Reading a minibinder's interface with an archaeal acylphosphatase

Near the start of our target's sequence, in a helix, sits an arginine, whose flat, positively charged tip can donate hydrogen bonds in several directions. The protein is an acylphosphatase from Archaea, and opposite it we have a minibinder of 74 residues, built from two helices.

Here is the target: MERKALFYIEGKEVQHVGCRLTVTRELICAGFTKGGAFNLPDGRVEVVLEGDENKIKYIHKEIRENLIEWLKQRAMDKEEFKRRMGNPHPSLTVTDLEFKEDLLVLDVGLFSHSLTFDQIYKGVDVYKELIGAIKNLNETLKEK

And here is the starting binder: DYFDLLSKEQIKRILKAGNKLISALEKYIKFEGEQAELFAKEEGDEDEYYRLRDEHFKKIEKAYDKWIRLLTGN

Folding the sequences together gives this model.
């Protein structure tokens, strides 16, 4: 059954340790075509996804159980990661899964633009593509 | 359709935030073009380039996060 859901990642410096990149990759690897992660102003990371209810429950459990280890394995600067996340007791919580019907859940490609902010490939061509996507969405919104 | 749930005021806010994001992206693209010309003329300053580039990235990220939050209702 196709459902929409969200959950949060909470903790010290979670917006600066690769959560959006890591979660988005895991959603893609699990076969999701709709979903992604983005930073909230309060310092949390919000994850939204749409798909089969059992697959949503599965990937939420996998992320909750493994996210800290995945972040450790991917950290480019292990000393910076330890400082941000707390060594030896990293402080990171993945909240309970919440199903919500009124979420906007977009294609993982559009939501994955947060990955460009975490990578060294912040190129002109990628940003031109993003401008085009925003303009197309704006035309749709103007017709509402 | 999710977009049918949005009020006209919400749509106006989303459009405004989207235009600010587009402006920040366009300013970065212009910045890269200008810097490429300076480096081609051997007038580029590598430290200044990275400093200004990072300022552009921060503005873009802030504008993107605001836009996507307004768009998704979070």
């Amino acid at each position: 059954m196709e459902r929409k859901a969200l959950f949060y990642i909470e903790g010290k410096e979670v917006q600066h340790v690769g959560c959006r990149l890591t979660v988005t990759r895991e959603l893609i690897c699990a076969g999701f075509t709709k979903g992604g992660a983005f930073n909230l102003p309060d310092g949390r990371v919000e994850v939204v996804l749409e798909g089969d209810e059992n697959k949503i429950k599965y990937i939420h459990k996998e992320i909750r159980e493994n996210l800290i280890e995945w972040l450790k394995q991917r950290a480019m600067d292990k000393e910076e990661f330890k400082r941000r996340m707390g060594n030896p007791h990293p402080s990171l919580t993945v909240t309970d899964l919440e199903f919500k019907e009124d979420l906007l859940v977009l294609d993982v490609g559009l939501f994955s633009h947060s990955l460009t902010f975490d990578q060294i490939y912040k190129g002109v061509d990628v940003y031109k593509e993003l401008i085009g996507a925003i303009k197309n969405l704006n035309e749709t919104l103007k017709e509402k | 359709d999710y977009f049918d749930l949005l009020s006209k005021e919400q749509i106006k806010r989303i459009l405004k935030a989207g235009n600010k994001l587009i402006s920040a992206l366009e300013k970065y693209i212009k910045f890269e073009g200008e810097q490429a010309e300076l480096f081609a003329k051997e007038e580029g300053d590598e430290d200044e380039y990275y400093r200004l580039r990072d300022e552009h990235f921060k503005k873009i990220e802030k504008a993107y996060d605001k836009w996507i939050r307004l768009l998704t209702g979070n």

Every structure here is a prediction, and each verdict on binding comes from scoring a modelled interface rather than from an experiment. Each round mutates the best binder so far, which we call the parent sequence. At the outset, that binder cannot be placed reliably on the target.

We begin with I11Q and G18M, and predicted affinity decreases. In the first helix, a greasy side chain turns polar and a glycine gains bulk, but neither binder has a trustworthy position from which to read contacts.

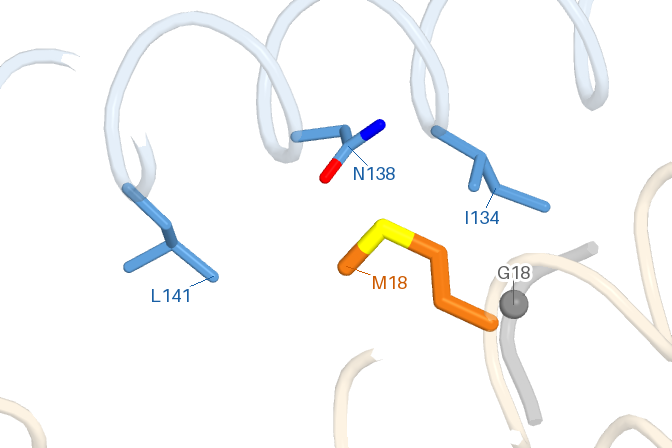
G18M near target Ile134, Asn138 and Leu141, with the old side chain gray, the new one orange and target residues blue. In every panel, a dashed line is a polar contact in that particular model; the text counts only contacts that most of the models share.

Round two combines D1G, Y2K and L71Y, giving a poorer predicted binder. The amino terminus becomes more positive and the second helix gains a ring. Placement stays uncertain, so contacts offer no explanation.

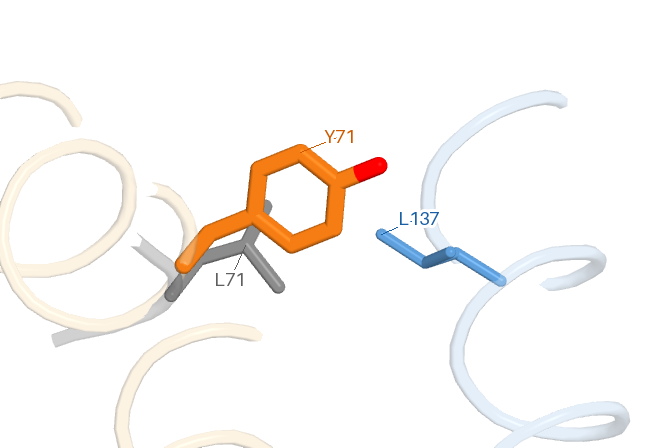
L71Y beside target Leu137, with the old binder overlaid on the new pose.

Next come L25M, I60W and Y64Q, and predicted affinity falls. Aromatic bulk shifts along the second helix, again without a dependable interface.

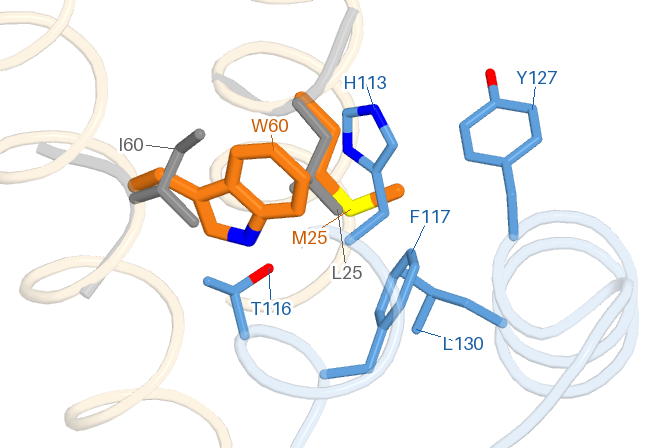
L25M and I60W near target His113, Phe117, Tyr127 and Leu130, with the old binder overlaid on the new pose.

With D1E, E61Y and R69L, we get a poorer predicted binder. Two charges on the second helix give way to more hydrophobic groups, yet the binding mode remains unresolved.

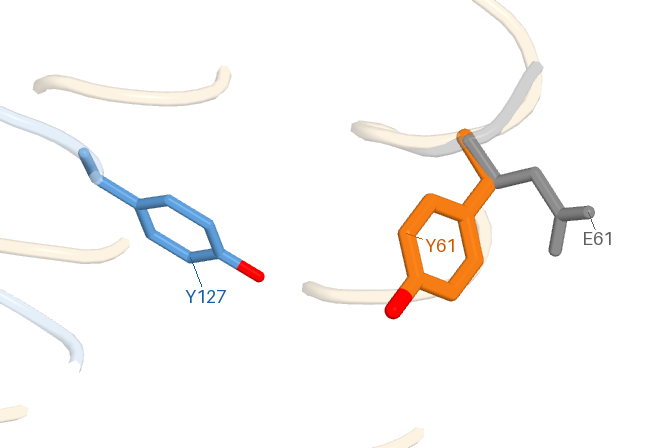
E61Y beside target Tyr127, with the old binder overlaid on the new pose.

Round five tries Y2I, G18K and I29V. Predicted affinity decreases. Adding a lysine to the first helix and trimming an isoleucine leaves the docking just as doubtful.

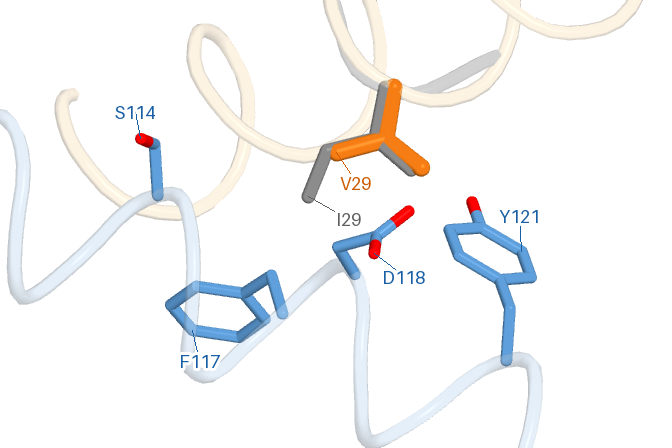
I29V near target Ser114, Phe117, Asp118 and Tyr121, with the old binder overlaid on the new pose.

L15Y, E26M and I60F together make a poorer predicted binder. Two new rings and a methionine offer more nonpolar surface, but no convincing fit emerges.

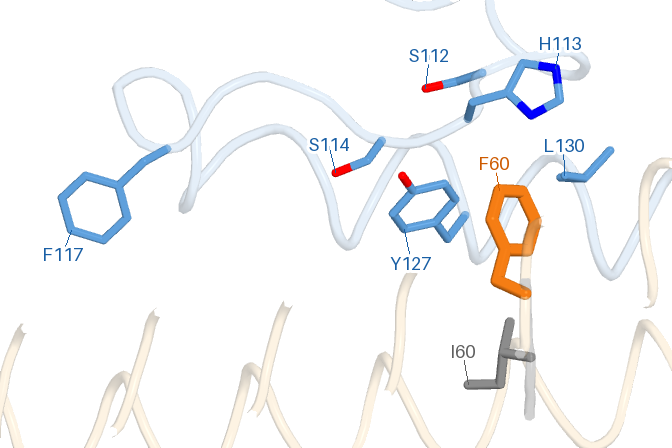
I60F near target His113, Phe117, Tyr127 and Leu130.

For F3V, Y28N and E61Y, predicted affinity goes down. The binder loses two rings and gains another, and we have no reliable contacts to tell us why. The parent sequence is still the starting one.

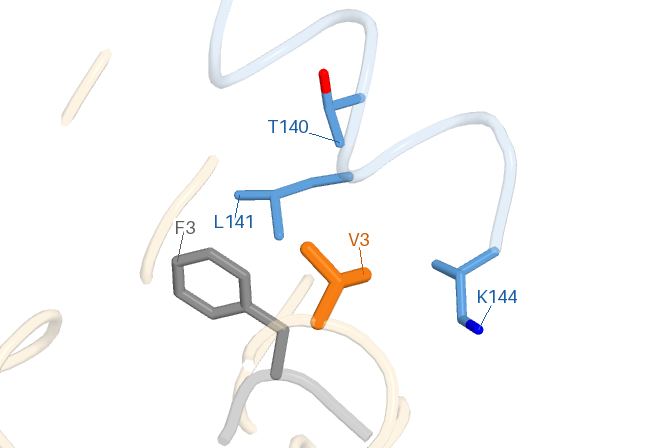
F3V near target Thr140, Leu141 and Lys144, with the old binder overlaid on the new pose.

Round eight pairs D1S with L15R, and the result is a far better predicted binder. A well-defined complex appears. The binder's Arg15 lies along target Asn138, Leu141 and Lys142, and hydrogen-bonds to the backbone of Asn138. Arginine plausibly suits this helix because its long stem can cover a leucine while its tip reaches a carbonyl. The binder's Ser1 only grazes target Glu46 and Leu103, though removing an acid near that glutamate may also help. We cannot divide the credit, and both mutations enter the parent sequence.

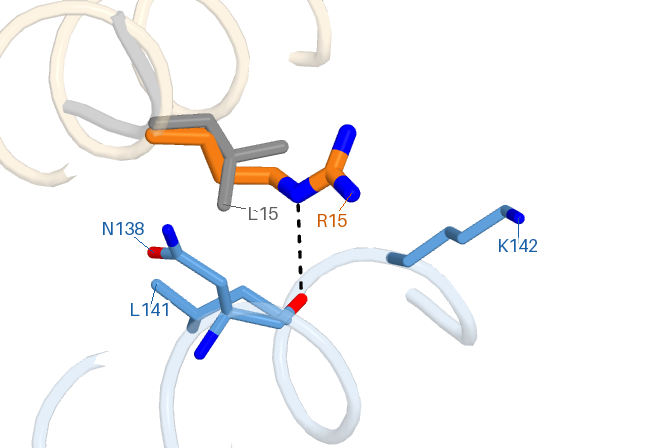
L15R against target Asn138, Leu141 and Lys142, with the old binder overlaid on the new pose.

Now we try E32K and L71A, and predicted affinity decreases sharply. The binder's Lys32 keeps the glutamate's contact with target Val124 and adds Tyr121. Its Leu71, however, rests against target Leu106 and Leu137, and alanine holds on to neither. Elsewhere, binder Phe3 gains target Leu137, while binder Tyr2 and Phe57 lose target Leu40 and Lys122, respectively. An underfilled hydrophobic patch is a likely cause, although the charge reversal may contribute.

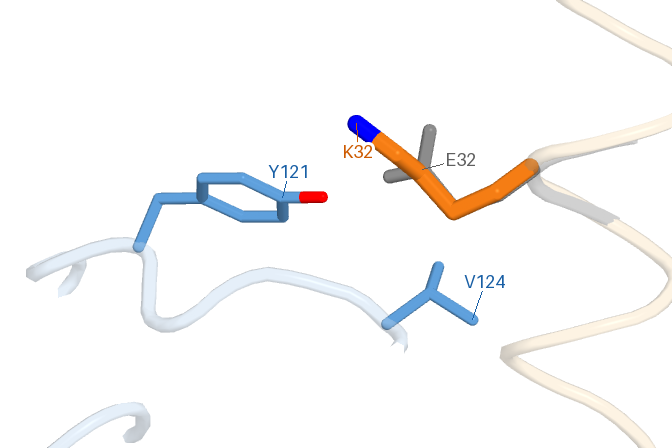
E32K beside target Tyr121 and Val124, with the old binder overlaid on the new pose.

L25V, W67Y and G73N yield a much poorer predicted binder, one that can no longer be placed reliably. In the parent sequence, Leu25 meets target Tyr127, Leu130 and Ile131, Trp67 covers target Leu110 and Ile134, and Gly73 brushes target Arg20 and Asn39. Valine may be too short, tyrosine's hydroxyl may be unwelcome, or asparagine may crowd the end of the chain.

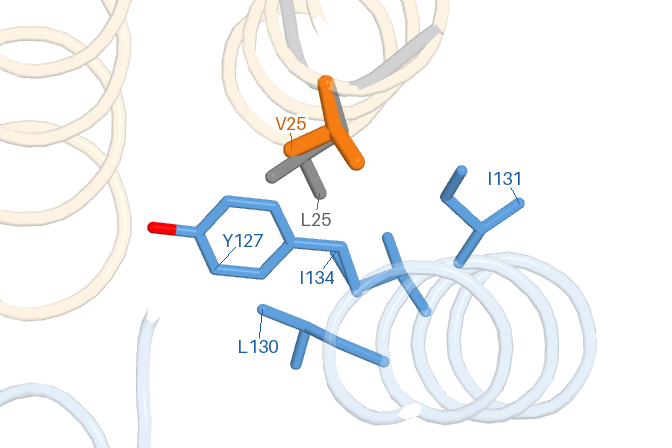
L25V near target Tyr127, Leu130, Ile131 and Ile134, with the variant overlaid on the earlier pose.

Round eleven brings S1Y and T72A. Predicted affinity drops steeply, and the pose becomes uncertain. Here we meet our opening arginine, target Arg20. In the parent sequence, Thr72 hydrogen-bonds to it through both side chain and backbone, pairs its backbone with that of target Asn39, and nestles against target Phe38 and Phe111. Alanine lacks the hydroxyl and the branch that serve this mixed site. That seems the likelier loss, since binder Ser1 is marginal, but a bulky tyrosine there could also interfere.

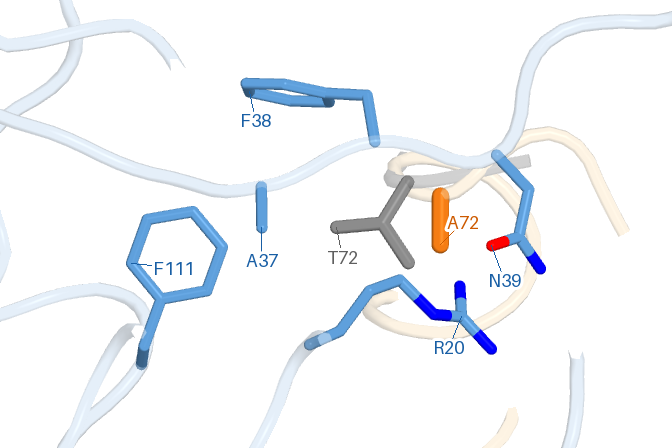
T72A near target Arg20, Phe38, Asn39 and Phe111, with the variant overlaid on the earlier pose.

I68L and L71F follow, making a far poorer predicted binder. Binder position 68 keeps target Phe111 and adds His113, while the ring at 71 keeps target Leu137 but trades Leu106 for Phe111. The effects spread. Binder Trp67 moves from target Ile134 to Phe111, binder Phe3 and Phe57 lose contacts, and binder Arg15 approaches the like charge of target Lys142. Binder Tyr64 gains a hydrogen bond to the backbone of target Ser112, but the overall pattern suggests that this patch cares about shape as well as greasiness.

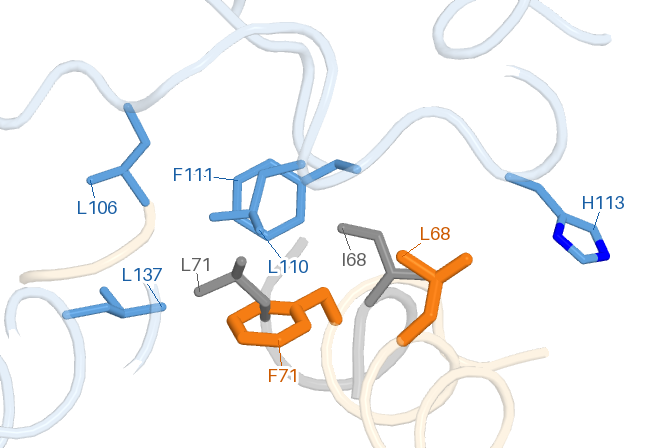
L71F and I68L among target Leu106, Leu110, Phe111, His113 and Leu137.

With I11Y and Y64R, predicted affinity is essentially unchanged. The binder's Tyr11 touches target Leu141 and Lys144, just as isoleucine does. Its Arg64 finds no lasting partner, whereas Tyr64 hydrogen-bonds to the backbone of target Leu110 and Ser114 and leans on His113 and Ser114. Binder Asp4 also loses its salt bridge to target Lys144, and binder Arg15 its hydrogen bond. The contacts do not explain why this costs so little. We keep the parent sequence.

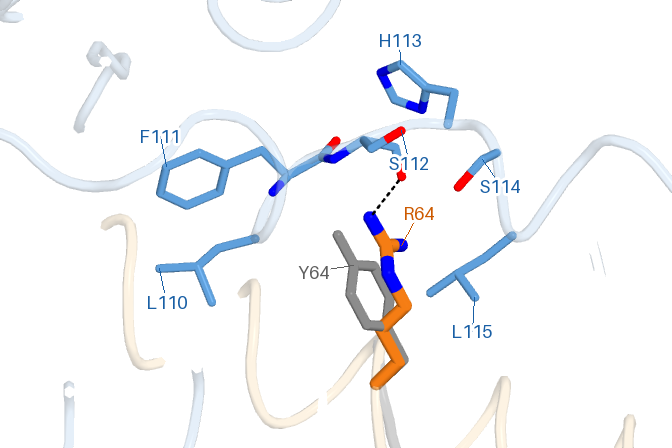
Y64R beside the target stretch from Leu110 to Leu115.

Round fourteen combines I14Y, I29A and I68V, and predicted affinity decreases greatly. The defined binding mode disappears. In the parent sequence, Ile14 touches target Leu141, Ile29 touches target Val124 and Lys128, and Ile68 touches target Phe111. Enlarging one and shrinking the others may spoil the fit at widely separated points.

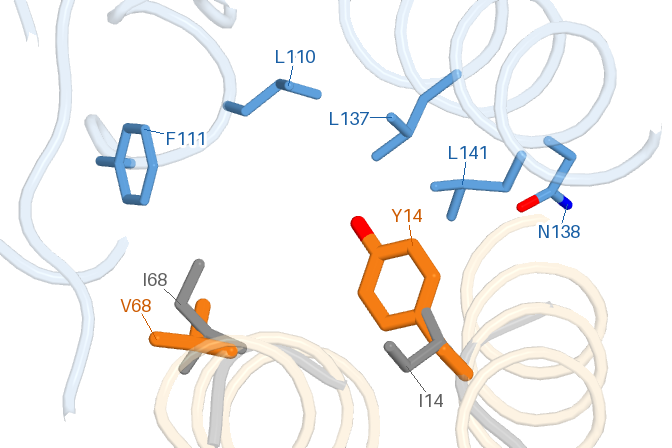
I14Y and I68V near target Leu110, Phe111, Leu137 and Leu141, with the variant overlaid on the earlier pose.

L25N, E61D and L71M give a much poorer predicted binder. The binder's Asn25 retains target Tyr127 and Ile131 but loses Leu130. Its shorter Asp61 gives up the salt bridge to target Lys122 and merely skims His113 and Phe117, while binder Phe57 loses that lysine too. Methionine at 71, like phenylalanine earlier, exchanges target Leu106 for Phe111. Reach and shape may both be at fault.

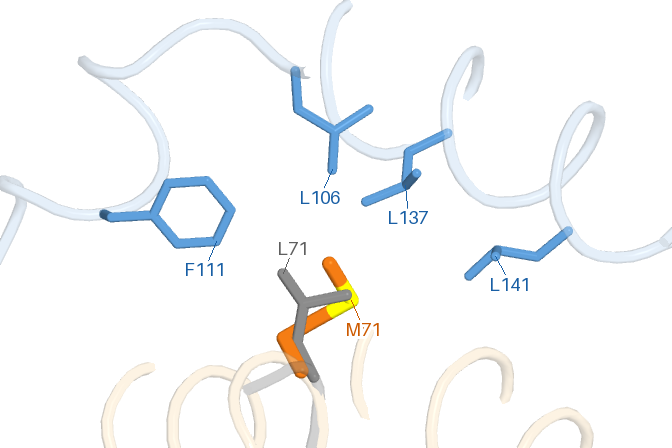
L71M among target Leu106, Phe111, Leu137 and Leu141.

Next are S1G, D4L and E61Q. Predicted affinity plunges, and placement becomes unreliable. Binder Asp4 and Glu61 form salt bridges with target Lys144 and Lys122, respectively, and neither replacement carries a charge. Removing both acids is a plausible cause, though glycine may also loosen the terminus.

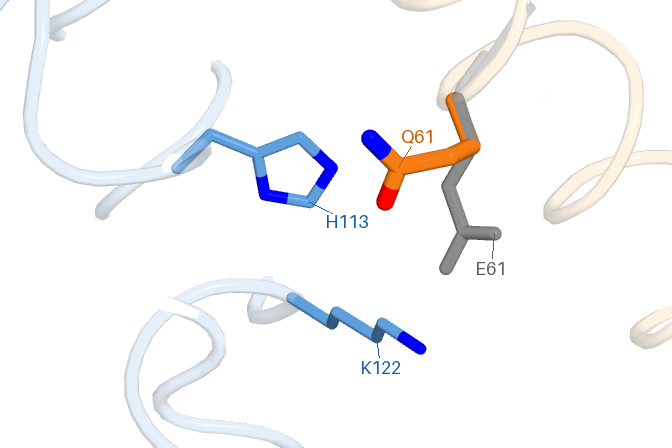
E61Q near target His113 and Lys122, with the variant overlaid on the earlier pose.

Round seventeen tests R15L, L25Q and W67F, producing a far poorer predicted binder with no dependable pose. Leucine at 15 cannot make arginine's hydrogen bond to target Asn138. Meanwhile, glutamine brings polarity toward target Leu130 and Ile131, and phenylalanine offers target Leu110 and Ile134 a smaller ring. This round alone cannot separate the three.

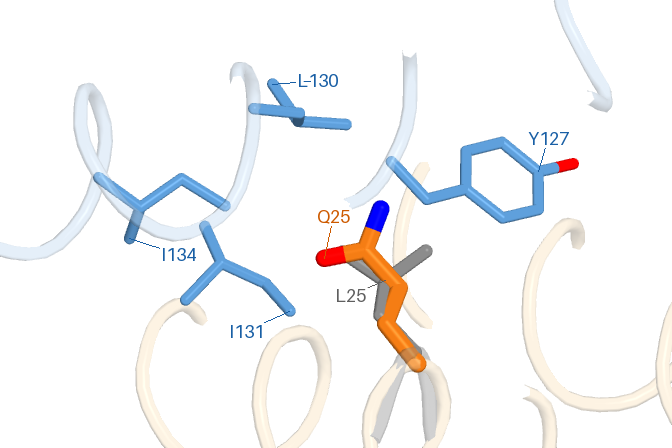
L25Q near target Tyr127, Leu130, Ile131 and Ile134, with the variant overlaid on the earlier pose.

Round eighteen tests L25Q, F57Y and W67F, and predicted affinity increases. The binder's Gln25 keeps target Tyr127, Leu130 and Ile131, perhaps because it has the reach that valine and asparagine lack. Its Tyr57 holds target Lys122 and adds Tyr127, and its Phe67 holds target Leu110 and Ile134 and adds Leu137. Binder Tyr28 also gains target Gly123 and Val124, and binder Tyr64 gains target Leu130. Since L25Q and W67F also appear in the previous round, R15L becomes the main suspect there, although F57Y could be compensating here. All three mutations are carried forward, with none singled out for credit.

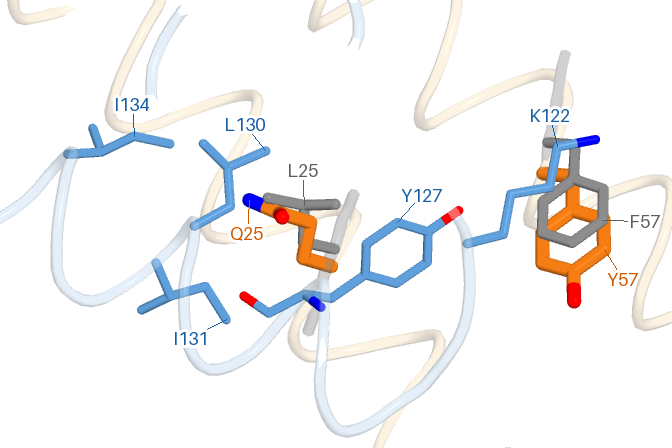
L25Q and F57Y among target Lys122, Tyr127, Leu130, Ile131 and Ile134.

That gives our best design, which carries D1S, L15R, L25Q, F57Y and W67F. It is a far better predicted binder than the start, with a confidently modelled interface.

Its sequence is: SYFDLLSKEQIKRIRKAGNKLISAQEKYIKFEGEQAELFAKEEGDEDEYYRLRDEHYKKIEKAYDKFIRLLTGN

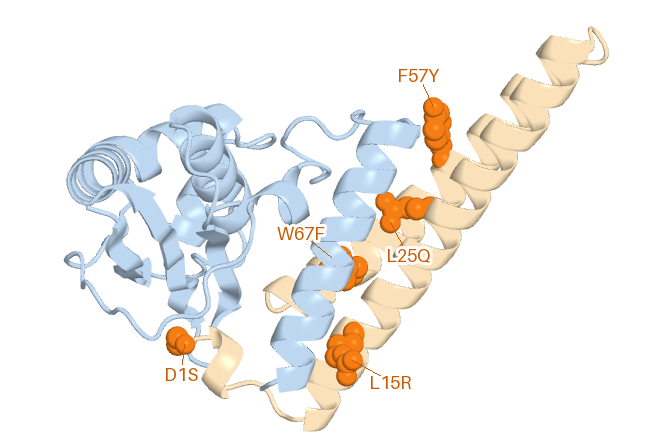
The whole final complex, with the target pale blue, the binder pale orange and side chains that differ from the start as orange spheres.

So what does this target want? The predictions favor a well-fitted hydrophobic center, with binder Phe67, Ile68 and Leu71 covering target Leu106, Leu110, Phe111, Ile134 and Leu137. Beside it, they favor threonine at binder position 72, hydrogen-bonding to target Arg20 and Asn39. Along the target's last helix, they favor arginine at binder position 15, isoleucines at 14 and 29, a side chain with the reach of leucine or glutamine at 25, and an aromatic ring at 57. At the edges, they favor keeping binder Glu61 and Asp4 opposite target Lys122 and Lys144, although the Asp4 bridge, like the hydrogen bonds of binder Tyr64, can be lost at little predicted cost in one variant.

The predictions disfavor variants that shrink or reshape binder Leu71, remove the hydroxyl at 72, shorten position 25, return 15 to leucine or neutralize both acids. Because the mutations come in groups, each of those warnings remains an inference.